# The acidic helix edge of a Bacillota AAA ATPase: an antibody Fv interface

## The site and the starting contacts

The most distinctive residue of this site is a glutamate at the start of a helix, with a second glutamate beside it and an aspartate just before. The target is an AAA ATPase from Bacillota, possibly one domain of it, and the binder is an antibody Fv.

Target sequence: MRYSIQGLTLEETADYCTSRLKIAGCMNEVFTPSALTAIHTITGGILRSINNIAIASLMYSTVRKMQVVDEETVYQANIETGI

Starting design, heavy and light chains: VH: EVQLQESGPSLVKPSQTLSLTCSVTGDTSRAYRWSWIRKFPGNKLEYMGYILKNGTTIYHPSLKSRISITRDTSKNQYYLQLNSVTTEDTATYYCASDTDGVWGAGTTVTVSS VL: DIVLTQSPATLSVTPGDSVSLSCRASQSIRRHLHWYQQKSHESPRLLIKYASQSLSGIPSRFSGSGSGTDFTLSINSVETEDFGMYFCQQKYEYPFTFGGGTKLEIK

The predicted pose of the binder on its target:
Amino acid sequence: MRYSIQGLTLEETADYCTSRLKIAGCMNEVFTPSALTAIHTITGGILRSINNIAIASLMYSTVRKMQVVDEETVYQANIETGI
Amino acid sequence: EVQLQESGPSLVKPSQTLSLTCSVTGDTSRAYRWSWIRKFPGNKLEYMGYILKNGTTIYHPSLKSRISITRDTSKNQYYLQLNSVTTEDTATYYCASDTDGVWGAGTTVTVSS
Amino acid sequence: DIVLTQSPATLSVTPGDSVSLSCRASQSIRRHLHWYQQKSHESPRLLIKYASQSLSGIPSRFSGSGSGTDFTLSINSVETEDFGMYFCQQKYEYPFTFGGGTKLEIK
Repeated sequence: MRYSIQGLTLEETADYCTSRLKIAGCMNEVFTPSALTAIHTITGGILRSINNIAIASLMYSTVRKMQVVDEETVYQANIETGI
Repeated sequence: EVQLQESGPSLVKPSQTLSLTCSVTGDTSRAYRWSWIRKFPGNKLEYMGYILKNGTTIYHPSLKSRISITRDTSKNQYYLQLNSVTTEDTATYYCASDTDGVWGAGTTVTVSS
Repeated sequence: DIVLTQSPATLSVTPGDSVSLSCRASQSIRRHLHWYQQKSHESPRLLIKYASQSLSGIPSRFSGSGSGTDFTLSINSVETEDFGMYFCQQKYEYPFTFGGGTKLEIK
């Protein structure tokens, strides 16, 4: 049995985040490409970590009244949550 | 507020490794990222890459095989290594805390025989 | 990579003139466009972030506008200390890229 500790690639991470938002009914851009890069960089593509950072970033962007989550928002949310 | 200062050699020979140090002073509590940017003759700017507070790095794709950005958090120093330099690497090199929009004074490096 | 095209390359003016500097992106970058000033022998200084947000300590004569692909930095009543290079930068998509710059010089 082989275990891979490698997470999703950047492209897979972006597809995952976009697909989850579409399933939730959001058809507009929510994360900029730089935000998706930041999410992948922080998480290494690990799904639970991706979900946690994405949720934190969305919550942080709402507090800051941002139209979309950008790279700075992702890193700021990551700092604020201590993850 | 933070202050940044670049240091290192001003002349490097082709095929050698360029090594620069960014020394940071001041309040870094809000900083999450330190970047290296270079300005070529002719005023063209290139964002070379960055290192996060947690040590994770991102590099410009064109430099990925040659660049290394590292840190020593106990010294508040951030390092740039660029391997196998050519004359096309001649530039003014800046470190920056683009969290705060603050750049160092820059250091000019000439790659020449 | 997203290309930023700045125009004009050089802008010659007399102090007191009002000017506009253009930055055009090769694709939409929403409002994720930042403006820097660099004078001779100085490091770049961030003037405007997110197209139109002024930083503390930046003279009010500097303002930014635009979204999508077309962005403008305006300087109302240019002062002698304003001459130098101006760069736009996008942080919408990595790798982050800069425009080629506009040189603001005295006529």

The glutamates are target E71 and E72, and the aspartate is D70. Numbering is sequential along each chain, not an antibody scheme. In the starting design, heavy R33 formed a salt bridge with E71, and heavy L52 packed on target Y75. Light Y92 reached target E29, T32, P33 and S34.

Structures and outcomes alike were computed, not measured, so real binding remains unknown. Swaps were carried forward only when the whole set was predicted to improve on the running best, called the reference here. Swaps made together share their outcome.

## CDR-H2 and the light-chain loops

In trial 1 it was heavy L to F at position 52, light H to V at position 32 and light E to S at position 93 that were evaluated, and the resulting binder was predicted to be tighter than the reference. Heavy F52 packed on target T41 as well as Y75, which may reflect its larger aromatic ring. Light V32 kept its packing on D70 but lost a hydrogen bond there, and light S93 still packed on P33. Heavy N54 gained a hydrogen bond to the backbone of T41, and light K49 a salt bridge with E72. All three swaps entered the reference.

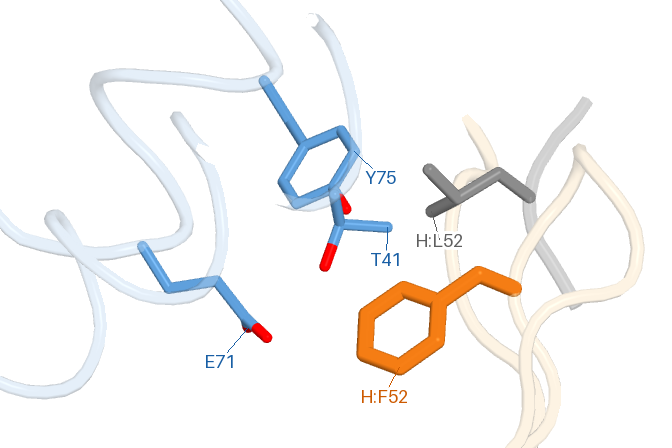
Close-up of heavy L52F, old side chain gray and new one orange, with target T41, E71 and Y75 in blue. Each close-up shows one of several predicted models, with close polar atoms joined by dashes; the text goes by what most predictions agree on, which may be fewer bonds.

The trial 2 mutant carried heavy F to N at position 52, light Y to R at position 50 and light Y to K at position 94; target binding was predicted to be greatly diminished. Heavy F52 had packed on target T41 and Y75, light Y50 had hydrogen-bonded D70 and E72, and light Y94 had hydrogen-bonded E71. The model could not place the new complex reliably, so replacement contacts cannot be read. Losing the aromatic ring opposite Y75 is one plausible weakness. The reference stood.

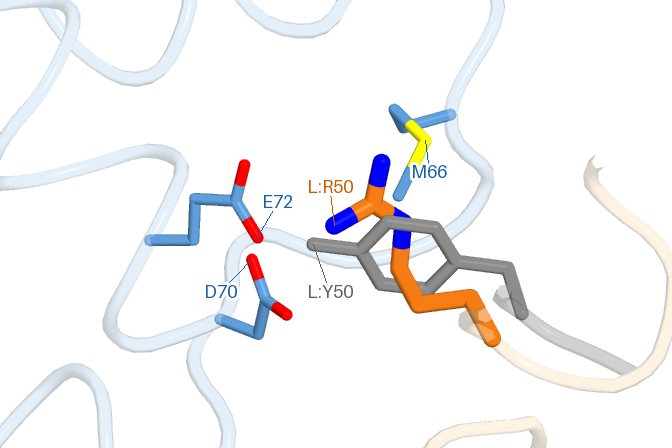
Close-up of light Y50R, laid onto the earlier design's pose, with target M66, D70 and E72.

Versus the reference, the trial 3 variant, with light Y to L at position 92, S to A at 93 and Y to M at 94, was probably much the weaker binder, by prediction. Light L92 kept its backbone hydrogen bonds to target S34 and its packing on T32 and P33, but lost E29. Leucine cannot hydrogen-bond through its side chain, which may have mattered. Light A93 still packed on P33, while M94 lost its hold on S34, T37 and E71. The swaps were dropped.

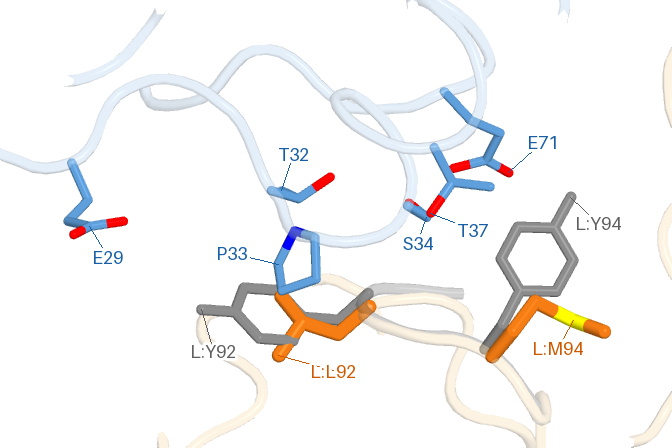
Close-up of light Y92L and Y94M with target E29, T32, P33, S34, T37 and E71.

## The E71 contact and the base of CDR-L3

One would have expected the trial 4 variant, with heavy R to G at position 33, F to A at 52 and N to F at 54, to bind the target more weakly than the reference. Glycine had no charge to replace the salt bridge between heavy R33 and target E71, a likely part of the loss. Heavy A52 touched only Y75, no longer T41, and F54 gave up the hydrogen bond to T41 for a marginal contact with N78. None of this was kept.

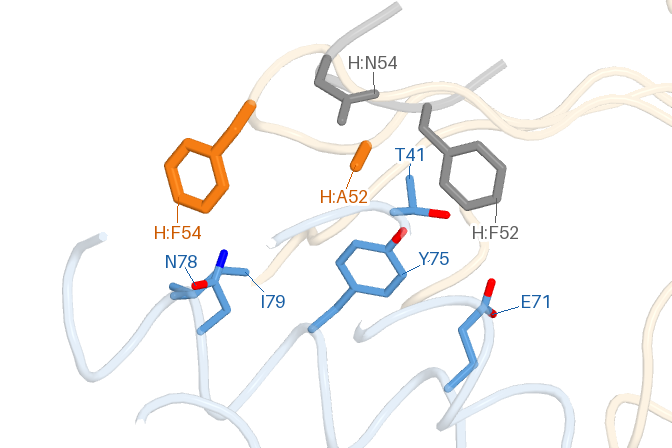
Close-up of heavy F52A and N54F with target T41, E71, Y75, N78 and I79.

With heavy S to F at position 29, light K to Y at position 91 and light F to L at position 96 in place (trial 5), the binder appeared, by prediction, to underperform the reference. Heavy F29 gained packing on target I79. Light Y91 kept the hydrogen bond from its backbone to S34, and light L96 lost packing on S34 and E71. One contact gained, one kept and one lost do not settle the reason. The reference was unchanged.

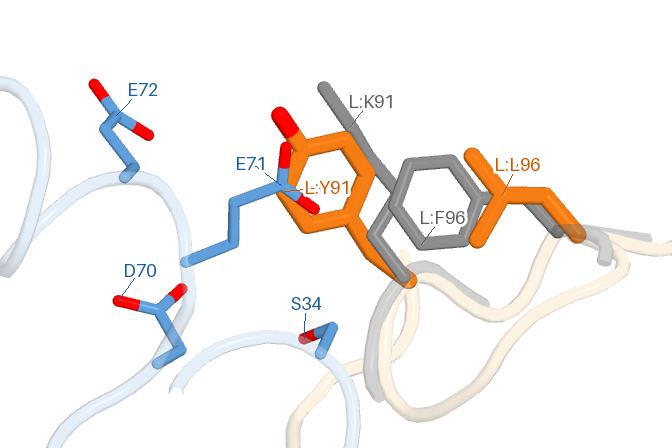
Close-up of light K91Y and F96L with target S34, D70, E71 and E72.

In trial 6 it was light R to N at position 31, Y to R at 50 and F to D at 96 that were evaluated, and the resulting binder was predicted to be tighter than the reference. Light R50 exchanged hydrogen bonds for salt bridges with target D70 and E72, a good match of charge that may have helped. Light N31 newly packed on Q67, while D96 lost the contacts of F96. The same swap at light 50 had sat in the poorly ranked trial 2, so its company matters. All three swaps were carried forward.

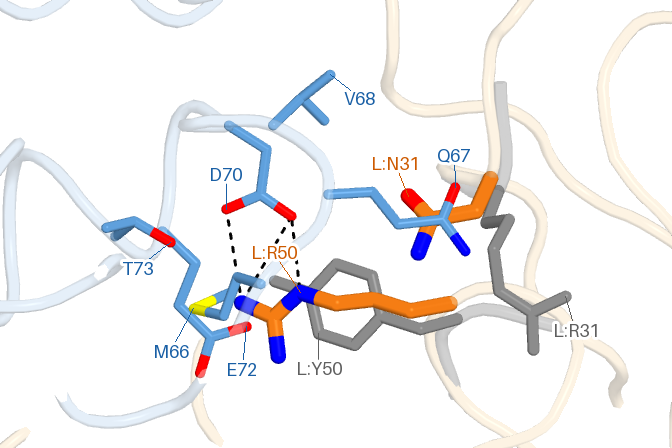
Close-up of light Y50R and R31N with target M66, Q67, V68, D70, E72 and T73.

## CDR-H1 over the helix

The trial 7 mutant carried heavy R to I at position 33, heavy N to H at position 54 and light N to D at position 31; target binding was predicted to be greatly diminished. Heavy I33 packed on target Y75 but could not pair with the charge of E71, and heavy D98 now sat near that glutamate, like charge against like. Heavy H54 lost the hydrogen bond to T41, light D31 had only slight contact with Q67 and V68, and heavy Y32 let go of E71. The reference held.

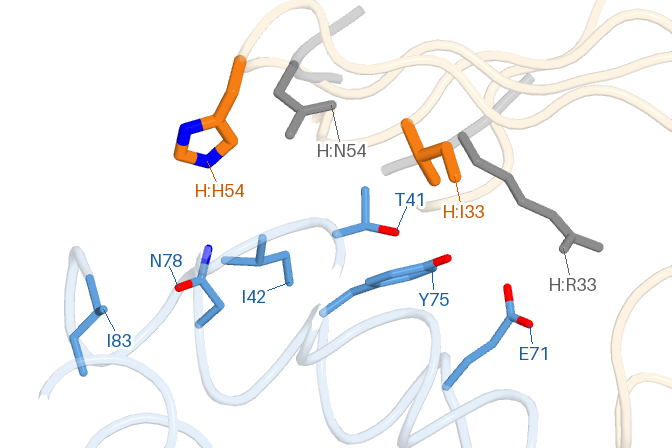
Close-up of heavy R33I and N54H with target T41, I42, E71, Y75, N78 and I83.

Versus the reference, the trial 8 variant, with heavy R to W at position 30, Y to R at 32 and N to Q at 54, was probably much the weaker binder, by prediction. Heavy Y32 had hydrogen-bonded target E71 and packed on E71, E72 and Y75; N54 had held the backbone of T41. Arginine suits the acids by charge but gives up the aromatic ring, perhaps a poor trade. No trustworthy placement emerged to test that, and the swaps were discarded.

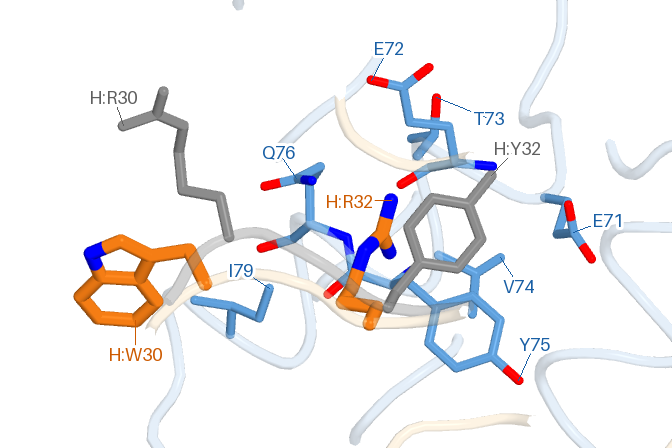
Close-up of heavy Y32R and R30W, laid onto the earlier design's pose, with target E71, E72, T73, V74, Y75, Q76 and I79.

One would have expected the trial 9 variant, with heavy Y to H at position 32, heavy F to S at position 52 and light Y to D at position 94, to bind the target far more weakly than the reference. Light Y94 had hydrogen-bonded target E71, and an aspartate there would probably meet repulsion. The swaps also removed the aromatic ring of heavy F52 from Y75. The predicted pose was too uncertain to say more, and the reference remained.

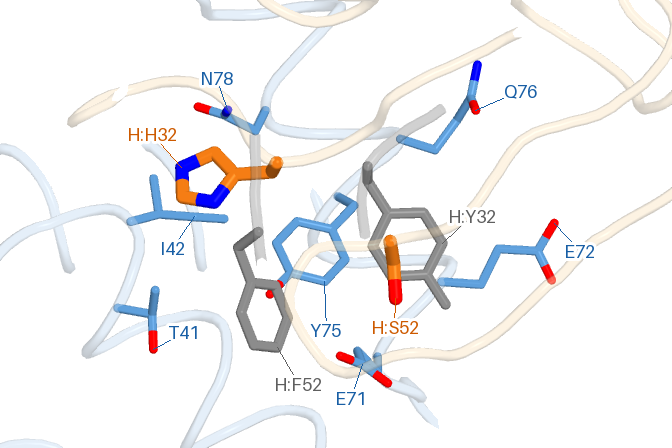
Close-up of heavy Y32H and F52S with target T41, I42, E71, E72, Y75, Q76 and N78.

With heavy Y to I at position 32, R to G at 33 and N to D at 54 in place (trial 10), the binder appeared, by prediction, to fall far short of the reference. Heavy Y32 and R33 had both engaged target E71, one by hydrogen bond and one by salt bridge. Neither isoleucine nor glycine has a side chain that can do either, a likely cause. The model again settled on no dependable arrangement, and nothing was carried forward.

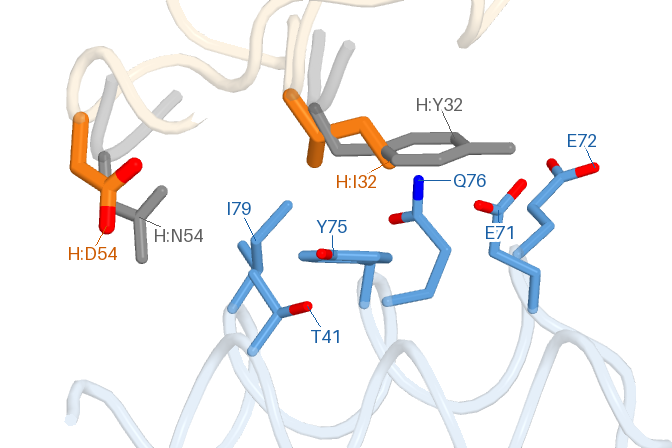
Close-up of heavy Y32I and N54D, laid onto the earlier design's pose, with target T41, E71, E72, Y75, Q76 and I79.

In trial 11 it was heavy Y to R at position 32, light V to L at position 32 and light S to L at position 93 that were evaluated, and the resulting binder was predicted to be far looser than the reference. The binder settled in a different pose: heavy R32 packed on target M27 and N28, light L32 on V68, and light L93 on M66. Since the whole arrangement moved, the contacts do not show which swap was responsible. The reference stayed.

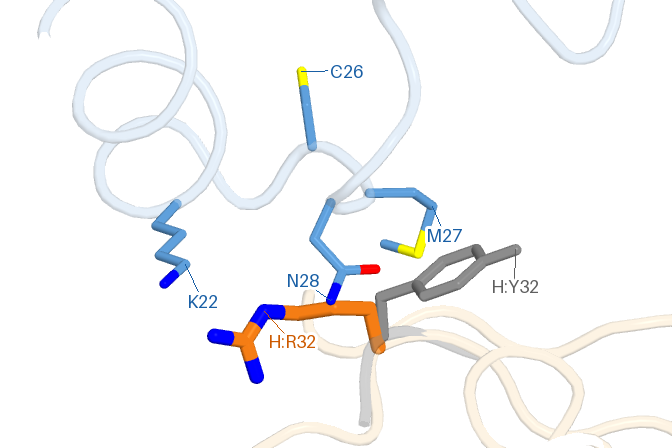
Close-up of heavy Y32R, the old binder laid onto the new pose, with target K22, C26, M27 and N28.

## The E29 corner and the flanking charges

The trial 12 mutant carried heavy F to L at position 52, light R to F at position 30 and light Y to L at position 92; target binding was predicted to be greatly diminished. Light F30 packed on target V30, Q67 and V68 but lost the salt bridge with E29, and light L92 lost its hydrogen bond to the same residue. Leaving that acid without a polar partner probably hurt. Heavy L52 packed on T41 instead of Y75. The swaps were set aside.

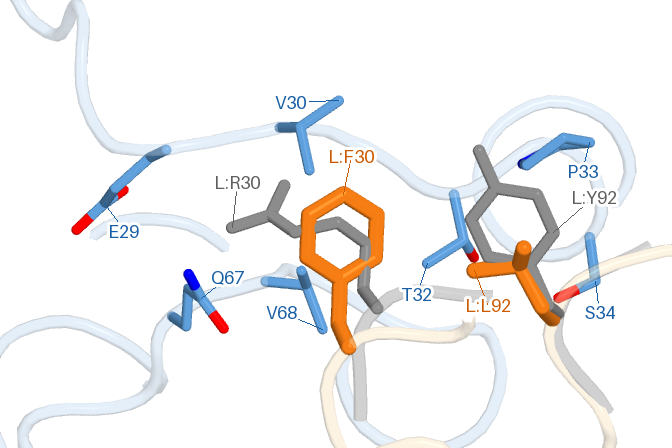
Close-up of light Y92L and R30F with target E29, V30, T32, P33, S34, Q67 and V68.

Versus the reference, the trial 13 variant, with heavy Y to K at position 32, light K to A at position 49 and light Y to R at position 94, was probably the weaker binder, by prediction. Light R94 gained a salt bridge with target E71, but heavy K32 lost the hydrogen bond there and turned to N78. Light A49 could not replace the salt bridge with E72, and light R50 lost its own, so E72 went unpaired, a plausible cost. The reference was retained.

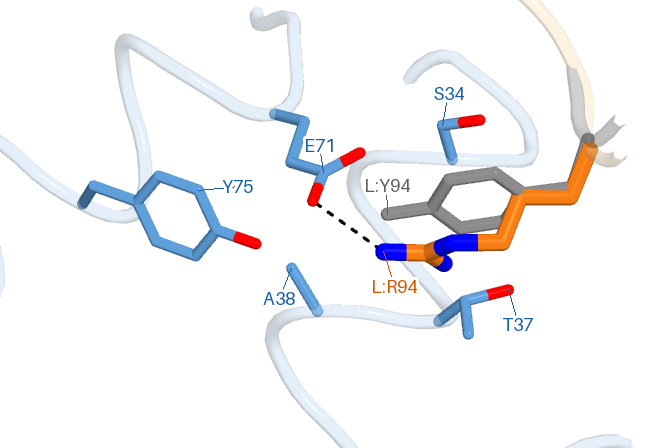
Close-up of light Y94R with target S34, T37, A38, E71 and Y75.

One would have expected the trial 14 variant, with heavy F to E at position 52, light R to K at position 50 and light Y to L at position 92, to bind the target far more weakly than the reference. Heavy F52 had packed on target Y75, and a negative charge there probably suits this acidic surface badly. Light K50 preserved the positive charge, but the modelled pose was too unsure to show its use. Nothing was kept.

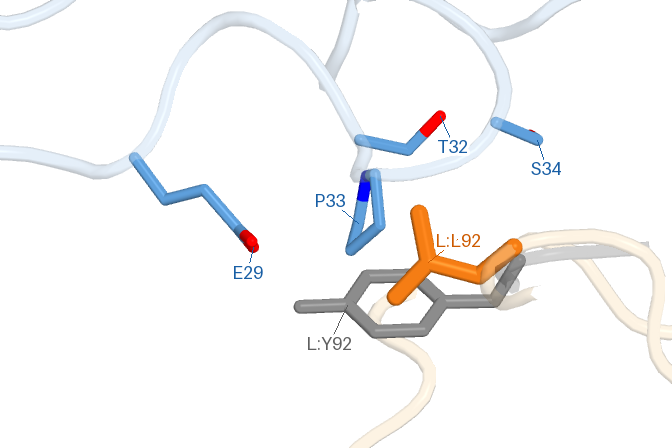
Close-up of light Y92L, laid onto the earlier design's pose, with target E29, T32, P33 and S34.

With heavy F to L at position 52, light R to T at position 50 and light Y to R at position 94 in place (trial 15), the binder appeared, by prediction, to fall well behind the reference. Light T50 lost both salt bridges, with target D70 and E72, being uncharged; that is a likely cost. Light R94 gained one with E71, and heavy L52 still packed on Y75, yet the pose shifted and heavy Y32 lost E71 and E72. The reference stood.

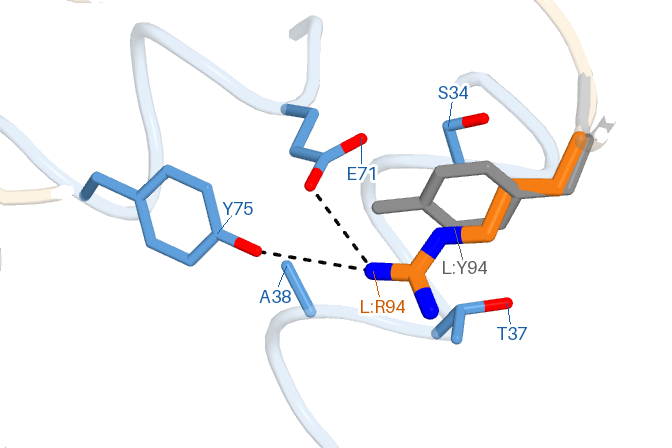
Close-up of light Y94R with target S34, T37, A38, E71 and Y75.

In trial 16 it was heavy T to I at position 99, light R to T at position 30 and light Y to R at position 92 that were evaluated, and the resulting binder was predicted to be far looser than the reference. Light Y92 had packed on target E29, T32 and P33, and losing its aromatic ring may have outweighed the charge arginine offers E29. With no reliable pose, this stays a guess. The swaps were not adopted.

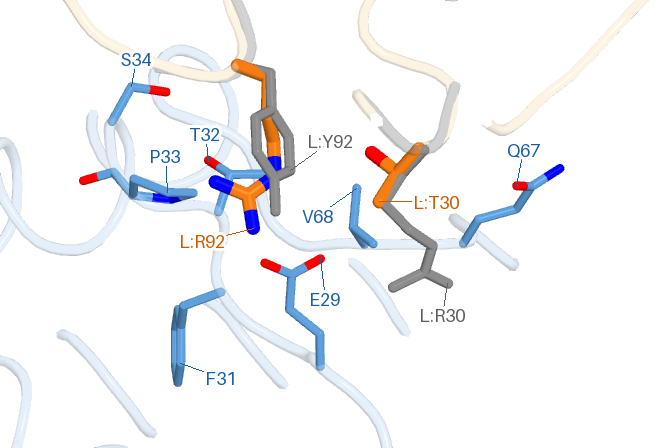
Close-up of light Y92R and R30T, laid onto the earlier design's pose, with target E29, F31, T32, P33, S34, Q67 and V68.

The trial 17 mutant carried heavy R to D at position 30, heavy R to F at position 33 and light R to F at position 30; target binding was predicted to be diminished. Heavy F33 packed on target E71 and Y75 and light F30 on Q67 and V68, but the salt bridges with E71 and E29 were gone. Packing probably did not make up for the lost charge pairs. The reference was unchanged.

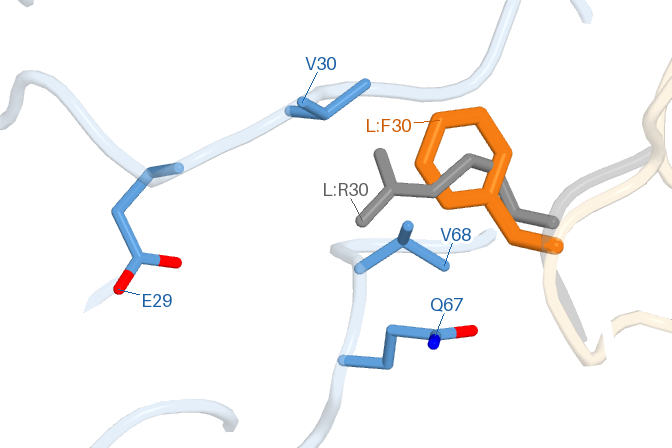
Close-up of light R30F with target E29, V30, Q67 and V68.

Versus the reference, the trial 18 variant, with heavy S to A at position 29, light R to S at position 30 and light Y to V at position 94, was probably an equally good binder, by prediction. Light S30 kept packing on target V68 but lost E29; light V94 barely met S34 and lost E71. The contacts do not explain why so little changed. Without a gain, the reference stayed.

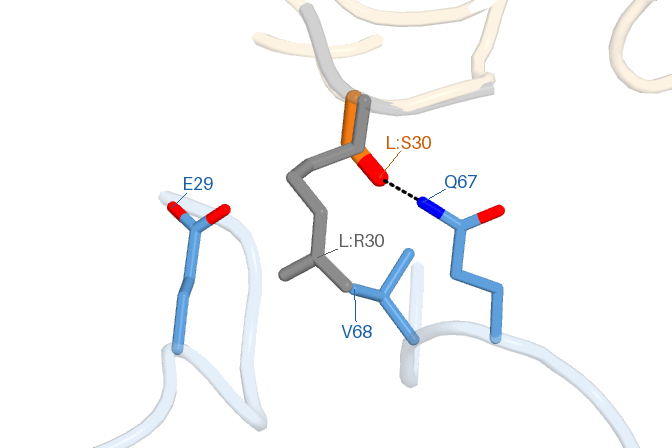
Close-up of light R30S with target E29, Q67 and V68.

The overall best was therefore the trial 6 design, predicted to be far better than the start and modelled with a confident interface.

Final design, heavy and light chains: VH: EVQLQESGPSLVKPSQTLSLTCSVTGDTSRAYRWSWIRKFPGNKLEYMGYIFKNGTTIYHPSLKSRISITRDTSKNQYYLQLNSVTTEDTATYYCASDTDGVWGAGTTVTVSS VL: DIVLTQSPATLSVTPGDSVSLSCRASQSIRNVLHWYQQKSHESPRLLIKRASQSLSGIPSRFSGSGSGTDFTLSINSVETEDFGMYFCQQKYSYPDTFGGGTKLEIK

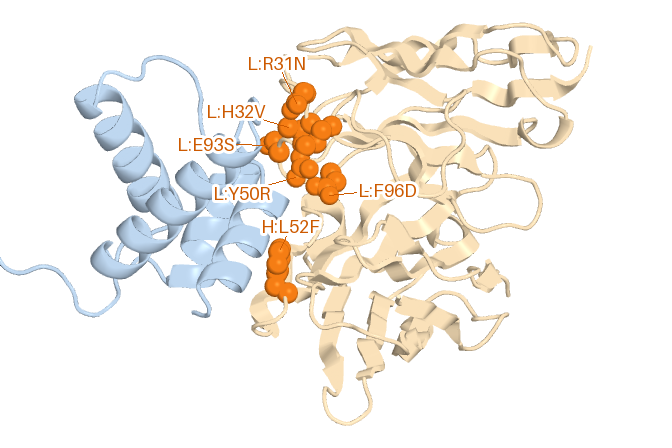
The whole final complex, target pale blue and binder pale orange, with side chains that differ from the start as orange spheres.

## What this target wants from a binder

The predictions favor positive and hydrogen-bonding side chains around the target's acids. Heavy R33 faces E71, and every uncharged replacement ranked worse. Heavy Y32 combines a hydrogen bond to E71 with packing on Y75; arginine, lysine, histidine and isoleucine all ranked worse. Light R50 and K49 pair with the D70 and E72 edge.

An aromatic at heavy 52, against Y75, is favored over the small, polar, acidic or leucine replacements tried. Heavy N54, bonded to the backbone of T41, also had no successful substitute. Light Y92 should stay a tyrosine, touching E29, T32 and P33 while its backbone holds S34; leucine and arginine both ranked far worse. Every one of these swaps had company, so the evidence is consistent rather than isolated.

Some positions look more forgiving. Light R30 and Y94 make good contacts, yet serine and valine there, together, cost little in prediction, though phenylalanine at light 30 sat only in weaker sets. Light 96 need not touch the target, but its aspartate can drift close to E71, so it deserves watching. Above all, avoid adding negative charge near E71 or stripping several of its partners at once.